The target was the tetrapyrrole biosynthesis glutamyl-tRNA reductase dimerisation domain-containing protein from Hydrogenophaga, or possibly one domain of it. The site combined helical surface with an intervening loop, and the binder was a 120-residue nanobody. Every structure and effect described here came from computational prediction, not from measurement.

Target sequence: MTESELDPRRLRQVVAPAVDAVCAHRMACGRTPDREQLTAIREALEDHVLQALQQVDLTVMPRDWSWERAAEAFAAELAEVLMKQR

Starting nanobody: DVQLVESGGGLVQAGGSLGLSCAASGTFSIALLMGWYRQAPGKQREMVATSLVPGITLYADSAKGRFTISRDNAKNTVYLQMNSLKPEDTAVYYCNYIIYGRGGRIPNYWGQGTQVTVSS

Numbering runs sequentially along each chain rather than by an antibody scheme. At the start, all three of the nanobody's binding loops (CDRs) met the target. In CDR1, Ile30 and Leu32 covered target Phe74, Leu78 and Val81. In CDR2, Leu52, Val53 and Leu58 gathered around target Trp65 and its neighbours, while CDR3 lay along the helix bearing target His48 and Gln55. Each step changed the best nanobody so far, called the parent, and was judged against it.

The first step was Ile56Val, at a CDR2 residue that only grazed target Ala73. The mutant was classed as neutral for predicted affinity, and the parent stayed. The valine rested against target Trp65, while binder Asn108 lost its hydrogen bond to target Gln55. Removing a carbon from such a loosely engaged side chain apparently cost little.

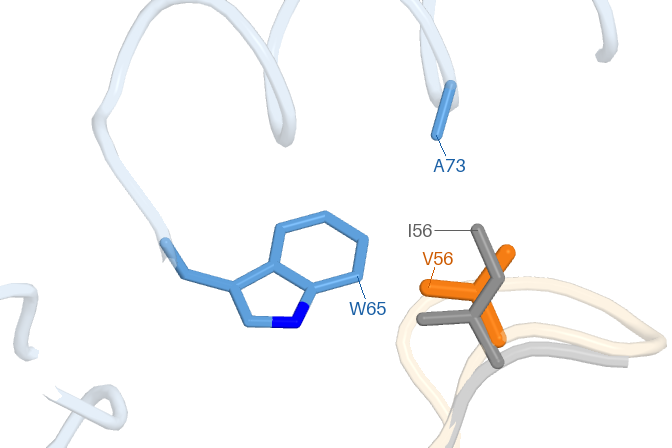
Ile56Val near target Trp65 and Ala73, with the old side chain gray, the new one orange and target residues blue. Only one of the repeated predictions is pictured each time, with dashes for its possible hydrogen bonds; the discussion ignores those that don't recur across predictions.

Gly104Val added a side chain in CDR3, where glycine had brushed target His48 and Gln51. For this change, predicted binding was lower, and it was dropped. The variant could not be placed reliably on the target, so its contacts were unknown. Valine branches close to the backbone and may have restricted a loop shape that glycine allowed.

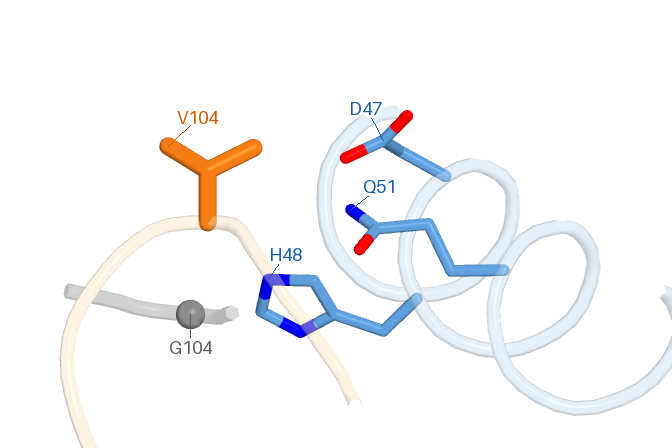
Gly104Val with target Asp47, His48 and Gln51.

Next came Leu58Val/Tyr100Phe/Arg102Ser. Binder Leu58 had lain against target Met61, Pro62 and Trp65, and Tyr100 against target His48, Leu78 and Val81, whereas Arg102 had no consistent partner. Checked in silico, the combination looked like a downgrade and was set aside. No dependable binding position emerged. A shorter residue 58 might have fallen short of the target loop, but no single change could be blamed.

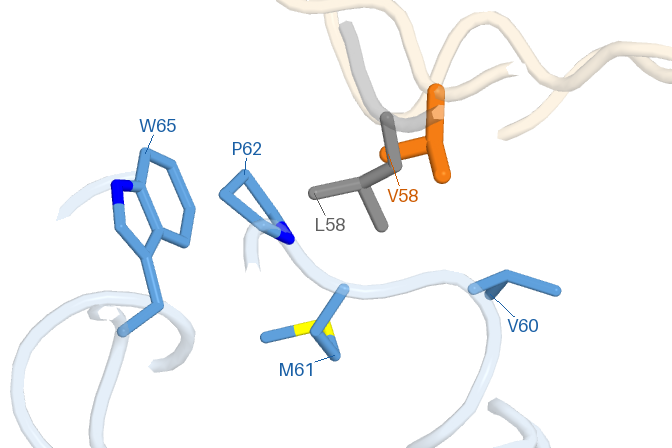
Leu58Val with target Val60, Met61, Pro62 and Trp65.

Gly104Asn again replaced the glycine that skimmed target His48 and Gln51. This mutant was predicted to be affinity-neutral and was not adopted. Asn104 leaned on target His48 and made backbone hydrogen bonds to it and Gln51, but binder Asn108 lost its bond to target Gln55, so gains and losses may have cancelled. Asparagine adopts glycine-like backbone angles more readily than valine does, which could explain their different results.

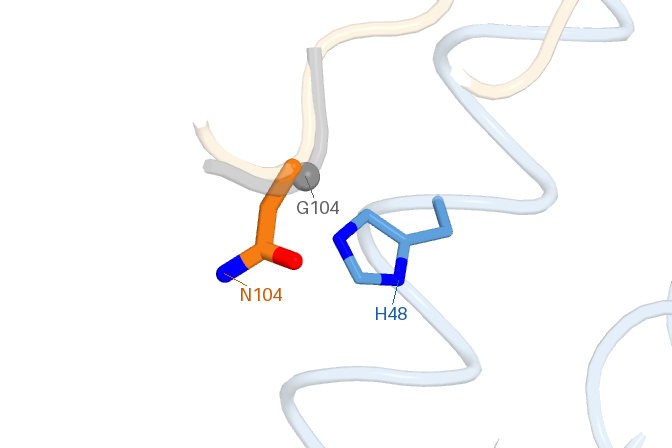
Gly104Asn beside target His48.

Leu52Ser/Ile56Leu/Leu58Tyr fell entirely within CDR2. Binder Leu52 had nestled among target Trp65, Ala70 and Phe74, with Ile56 just reaching target Ala73 and Leu58 on the target loop. Modelled binding was lower, and the parent remained. The complex was too uncertain to read, though a small polar serine would plausibly cover that nonpolar patch poorly, and tyrosine might have crowded the loop.

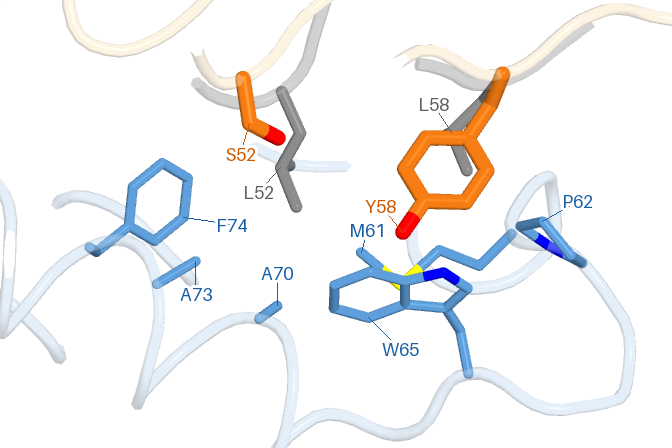
Leu52Ser and Leu58Tyr laid onto the parent's pose, with target Met61, Pro62, Trp65, Ala70 and Phe74.

Ile56Leu/Leu58Glu/Tyr100Phe altered the light contact with target Ala73, the leucine on target Met61, Pro62 and Trp65, and the tyrosine on target His48, Leu78 and Val81. In silico it looked like a poorer binder and was discarded. Its placement was unresolved. A charged glutamate against a nonpolar loop was a reasonable suspect, although the other changes may have contributed.

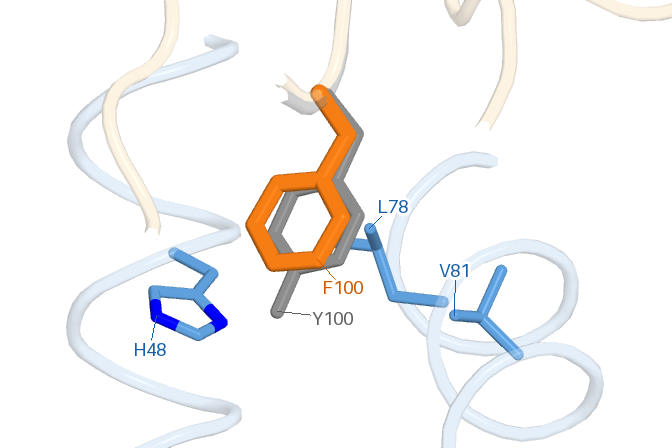
Tyr100Phe overlaid on the parent's pose, with target His48, Leu78 and Val81.

Leu32Val shortened the CDR1 side chain that pressed against target Phe74 and Leu78. The prediction classed it as strongly affinity-reducing, and it was rejected. No trustworthy pose remained. Because this change came alone, it showed how sensitive the position was: leucine's extra reach was probably needed to fill the space between those hydrophobic target residues.

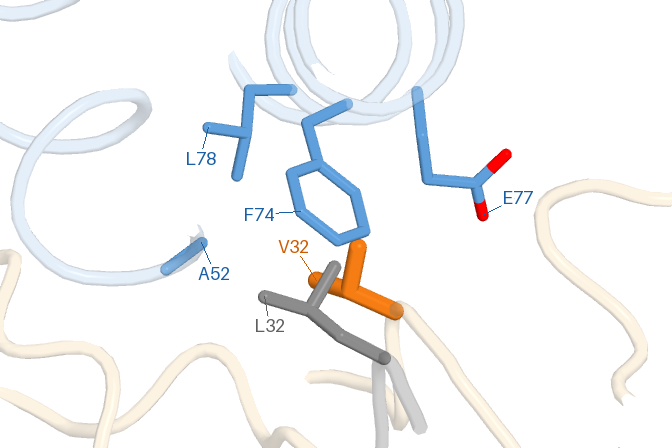
Leu32Val with target Ala52, Phe74, Glu77 and Leu78.

Leu32Ile/Ile56Leu/Tyr100Glu changed the leucine and tyrosine that shared target Leu78, along with the isoleucine near target Ala73. For this set, computed binding was far lower, so the parent stood. The variant had no reliable fit. Isoleucine matches leucine in size but not shape, and glutamate would bring charge beside target Leu78 and Val81; either could have disrupted the patch.

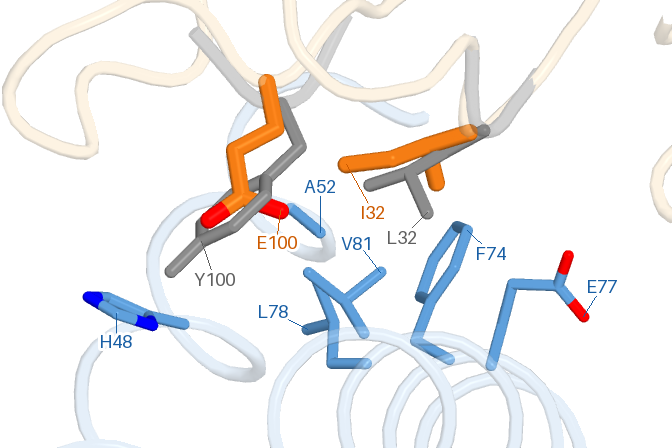
Tyr100Glu and Leu32Ile placed on the parent's pose, with target His48, Phe74, Leu78 and Val81.

Leu32Val/Tyr100Gly/Gly104Gln involved the same pair over target Phe74, Leu78 and Val81, plus the glycine near target His48 and Gln51. Checked computationally, it looked like a major downgrade and went no further. Its contacts could not be assigned. Leu32Val had already caused a large drop alone and may have sufficed here, leaving the effects of its companions unknown.

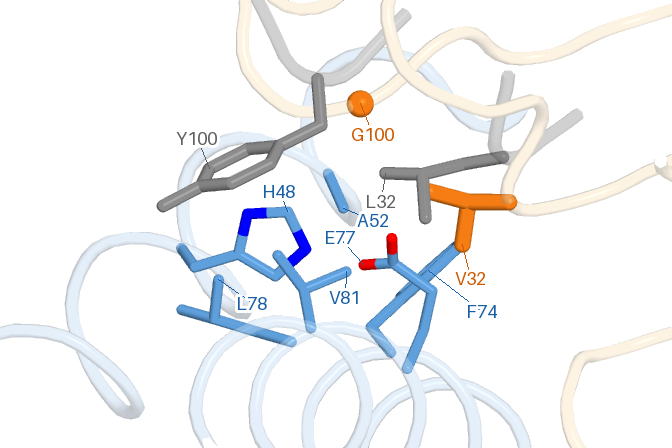
Leu32Val and Tyr100Gly with target His48, Phe74, Leu78 and Val81.

Leu58Thr/Ile98Val/Ile106Tyr combined a change facing the target loop with two in CDR3, where Ile98 had touched target Gln55 and Ile106 had sat on target His48, Gln51 and Ala52. The mutant was predicted to reduce affinity sharply and was not kept. Without a credible complex, the cause stayed open. The smaller residues may have left gaps, or tyrosine may have been too bulky against the helix.

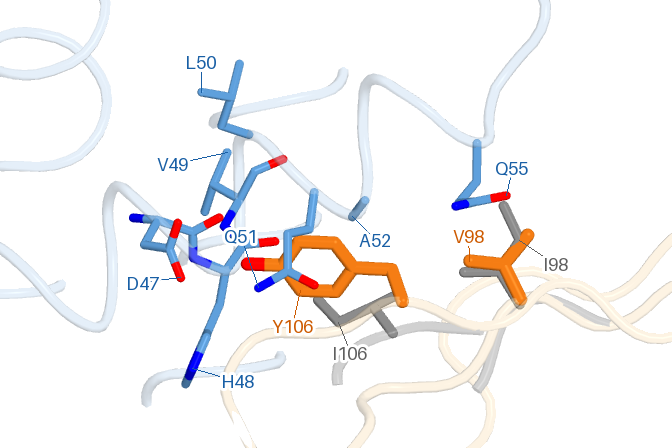
Ile106Tyr and Ile98Val superimposed on the parent's pose, with target His48, Gln51, Ala52 and Gln55.

Ile106Ser changed only the isoleucine lying across target His48, Gln51 and Ala52. Expected binding was much lower, and isoleucine stayed. The variant found no convincing position. Even polar residues such as histidine and glutamine offer carbon surfaces to pack against, and serine was probably too small and polar to cover them.

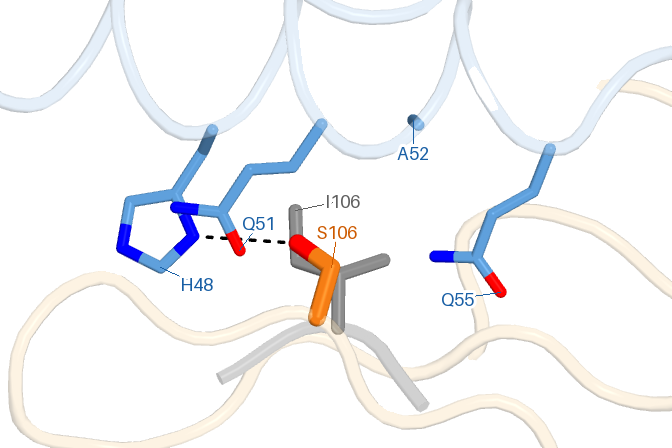
Ile106Ser with target His48, Gln51, Ala52 and Gln55.

In Ile56Met/Ile98Leu/Asn108Asp, the first position had grazed target Ala73, while the others had both met target Gln55, Asn108 with a hydrogen bond. The computed result looked like a downgrade, and the parent was retained. The arrangement was again uncertain. Aspartate lacks asparagine's hydrogen-bond donor and leucine branches differently from isoleucine, so the fit around target Gln55 may have suffered.

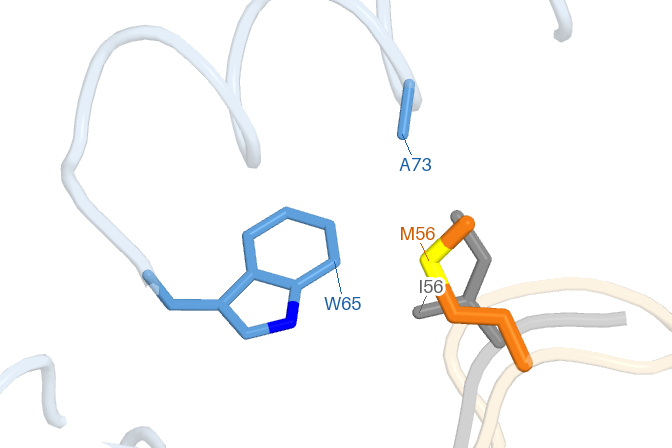
Ile56Met laid onto the parent's pose, with target Trp65 and Ala73.

Leu52Ile reshaped the side chain sitting among target Trp65, Ala70 and Phe74. It was predicted to be affinity-enhancing and became the new parent. Ile52 kept the same partners, but contacts shifted elsewhere. Binder Ser29 replaced Ile30 on target Val81, and framework residues Tyr37 and Met47 gained target Val60 and Pro62, respectively. Binder Val53 left target Phe74, and Asn108 lost its bond to target Gln55. The altered branching may have let the nanobody settle more snugly against the target loop.

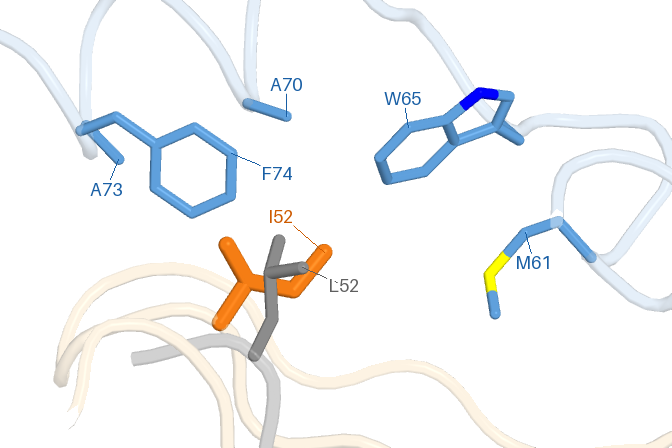
Leu52Ile with target Met61, Trp65, Ala70, Ala73 and Phe74.

Ile98Glu replaced a CDR3 residue that now touched target Gln55 and Val56. For this change, predicted binding was far lower, and it was abandoned. No pose could be trusted. Burying a carboxylate strips away its water, and this spot probably offered no positive partner to repay that cost.

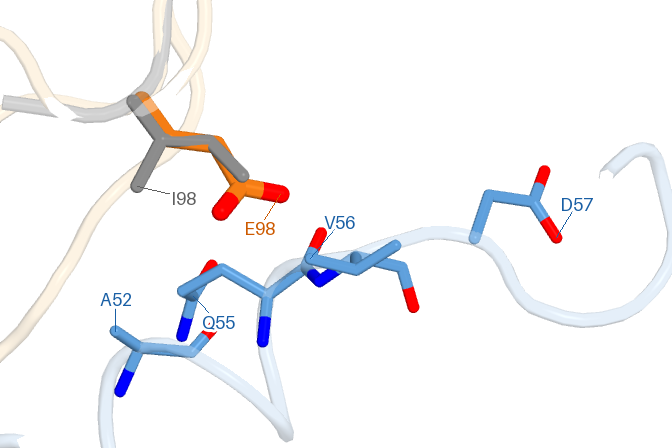
Ile98Glu overlaid on the parent's pose, with target Ala52, Gln55, Val56 and Asp57.

Leu33Phe/Val53Gly/Ile56Tyr followed. In the parent, Leu33 scarcely reached target Val56, Val53 rested on target Glu77, and Ile56 lay against target Arg69. Checked in silico, the set looked like an upgrade, and all three changes were carried forward.

Binder Phe33 packed against target Val56 and Phe74, and Gly53 made a backbone hydrogen bond to target Glu77. Binder Tyr56 spread over target Trp65, Arg69 and Ala70 and hydrogen-bonded to the backbone of target Asp64 and Ser66. Among other shifts, binder Lys64 formed a salt bridge with target Asp64, Ile30 regained target Val81, and Tyr100 lost a hydrogen bond to target His48. The aromatic rings plausibly filled underused space, though no change could be credited separately.

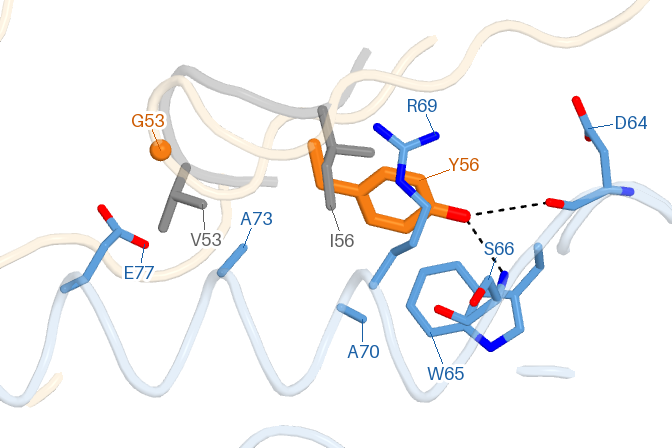
Ile56Tyr and Val53Gly with target Asp64, Trp65, Ser66, Arg69, Ala70 and Glu77.

Arg102Ser exchanged a CDR3 residue that had no lasting contact with the target. It was classed as neutral for modelled affinity, leaving the parent unchanged. Serine found no partner either, which suggested that this side chain lay outside the working interface.

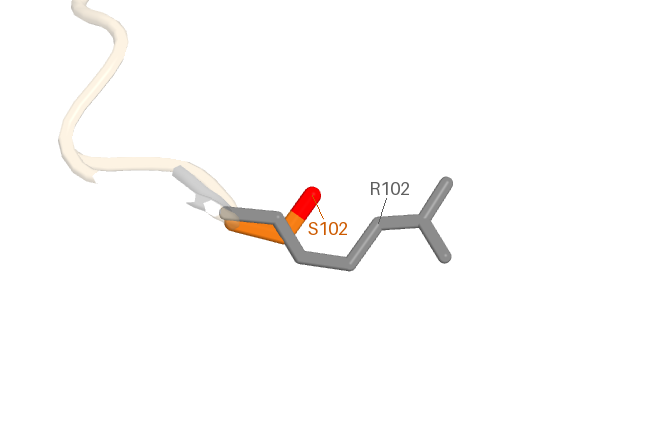
Arg102Ser, with no target residue near enough to be drawn.

Tyr100Leu replaced the ring lying on target His48, Leu78 and Val81. Predicted binding held steady, and the parent stayed. Leu100 kept target Leu78 and Val81 but gave up His48, while target Glu77 lost its hydrogen bond to binder Gly53 and a salt bridge to binder Arg71. Covering the hydrophobic pair therefore seemed to be this position's main job, and leucine could do it.

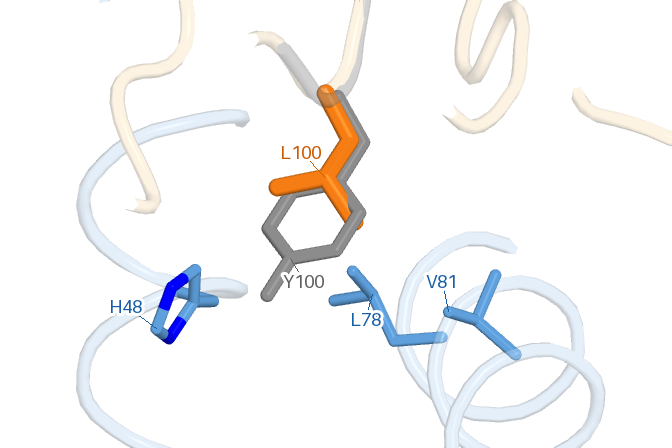
Tyr100Leu with target His48, Leu78 and Val81.

Thr57Ile/Tyr100Leu/Gly101Ser joined the same tyrosine replacement to changes at two positions without regular target contacts. In silico it looked like a better binder and became the parent. Leu100 again touched target Leu78 and Val81, the same links to target Glu77 disappeared, and neither Ile57 nor Ser101 engaged the target consistently. Since Tyr100Leu alone had been neutral, one or both companions presumably mattered, but the contacts did not explain how.

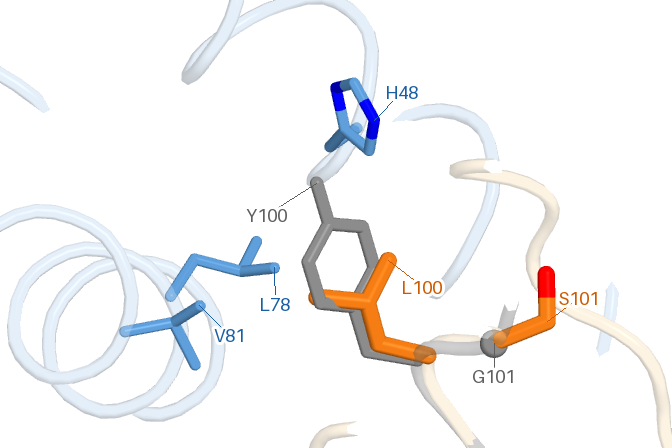
Tyr100Leu and Gly101Ser with target His48, Leu78 and Val81.

Leu32Ile/Leu58Asn/Ile98Gln changed residues resting, in turn, on target Phe74 and Leu78, target Pro62 and Trp65, and target Gln55 and Val56. The mutant was predicted to be strongly affinity-reducing and was rejected. No dependable complex was obtained. Polar amides in place of hydrophobic side chains, together with a reshaped residue 32, may have loosened several parts of the interface at once.

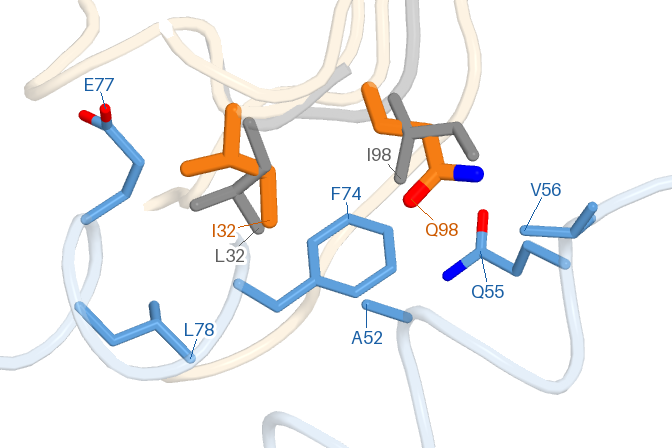
Leu32Ile and Ile98Gln with target Gln55, Val56, Phe74 and Leu78.

The best design overall carried Leu33Phe/Leu52Ile/Val53Gly/Ile56Tyr/Thr57Ile/Tyr100Leu/Gly101Ser. It was predicted to bind far better than the starting nanobody, with a confidently modelled interface.

Final nanobody: DVQLVESGGGLVQAGGSLGLSCAASGTFSIALFMGWYRQAPGKQREMVATSIGPGYILYADSAKGRFTISRDNAKNTVYLQMNSLKPEDTAVYYCNYIILSRGGRIPNYWGQGTQVTVSS

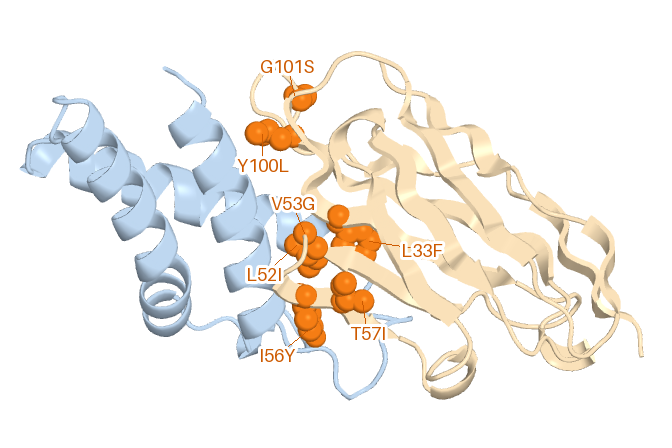
The whole final complex, with the target pale blue, the binder pale orange and side chains that differ from the start as orange spheres.

Against this target, the predictions favored closely fitted hydrophobic side chains. The clearest evidence, from single changes, supported binder Leu32 on target Phe74 and Leu78, Ile52 among target Trp65, Ala70 and Phe74, Ile98 on target Gln55 and Val56, and Ile106 on target His48, Gln51 and Ala52. Binder position 100 accepted either leucine or tyrosine over target Leu78 and Val81. Aromatic residues at binder positions 33 and 56 were favored as a group with Gly53, as were Ile57 and Ser101 alongside Leu100. Binder Tyr37, Met47 and Leu58 covered the target loop, and polar links complemented the packing, notably binder Tyr56 to target Ser66, binder Lys64 to target Asp64, and binder Asn108 to target Gln55.

On the binder, the predictions disfavored shortening Leu32, placing glutamate at 98 or serine at 106, and putting valine at 104, where asparagine was tolerated. Every variant that replaced Leu58 also fared worse, though always with other changes present, so keeping that leucine was the cautious reading.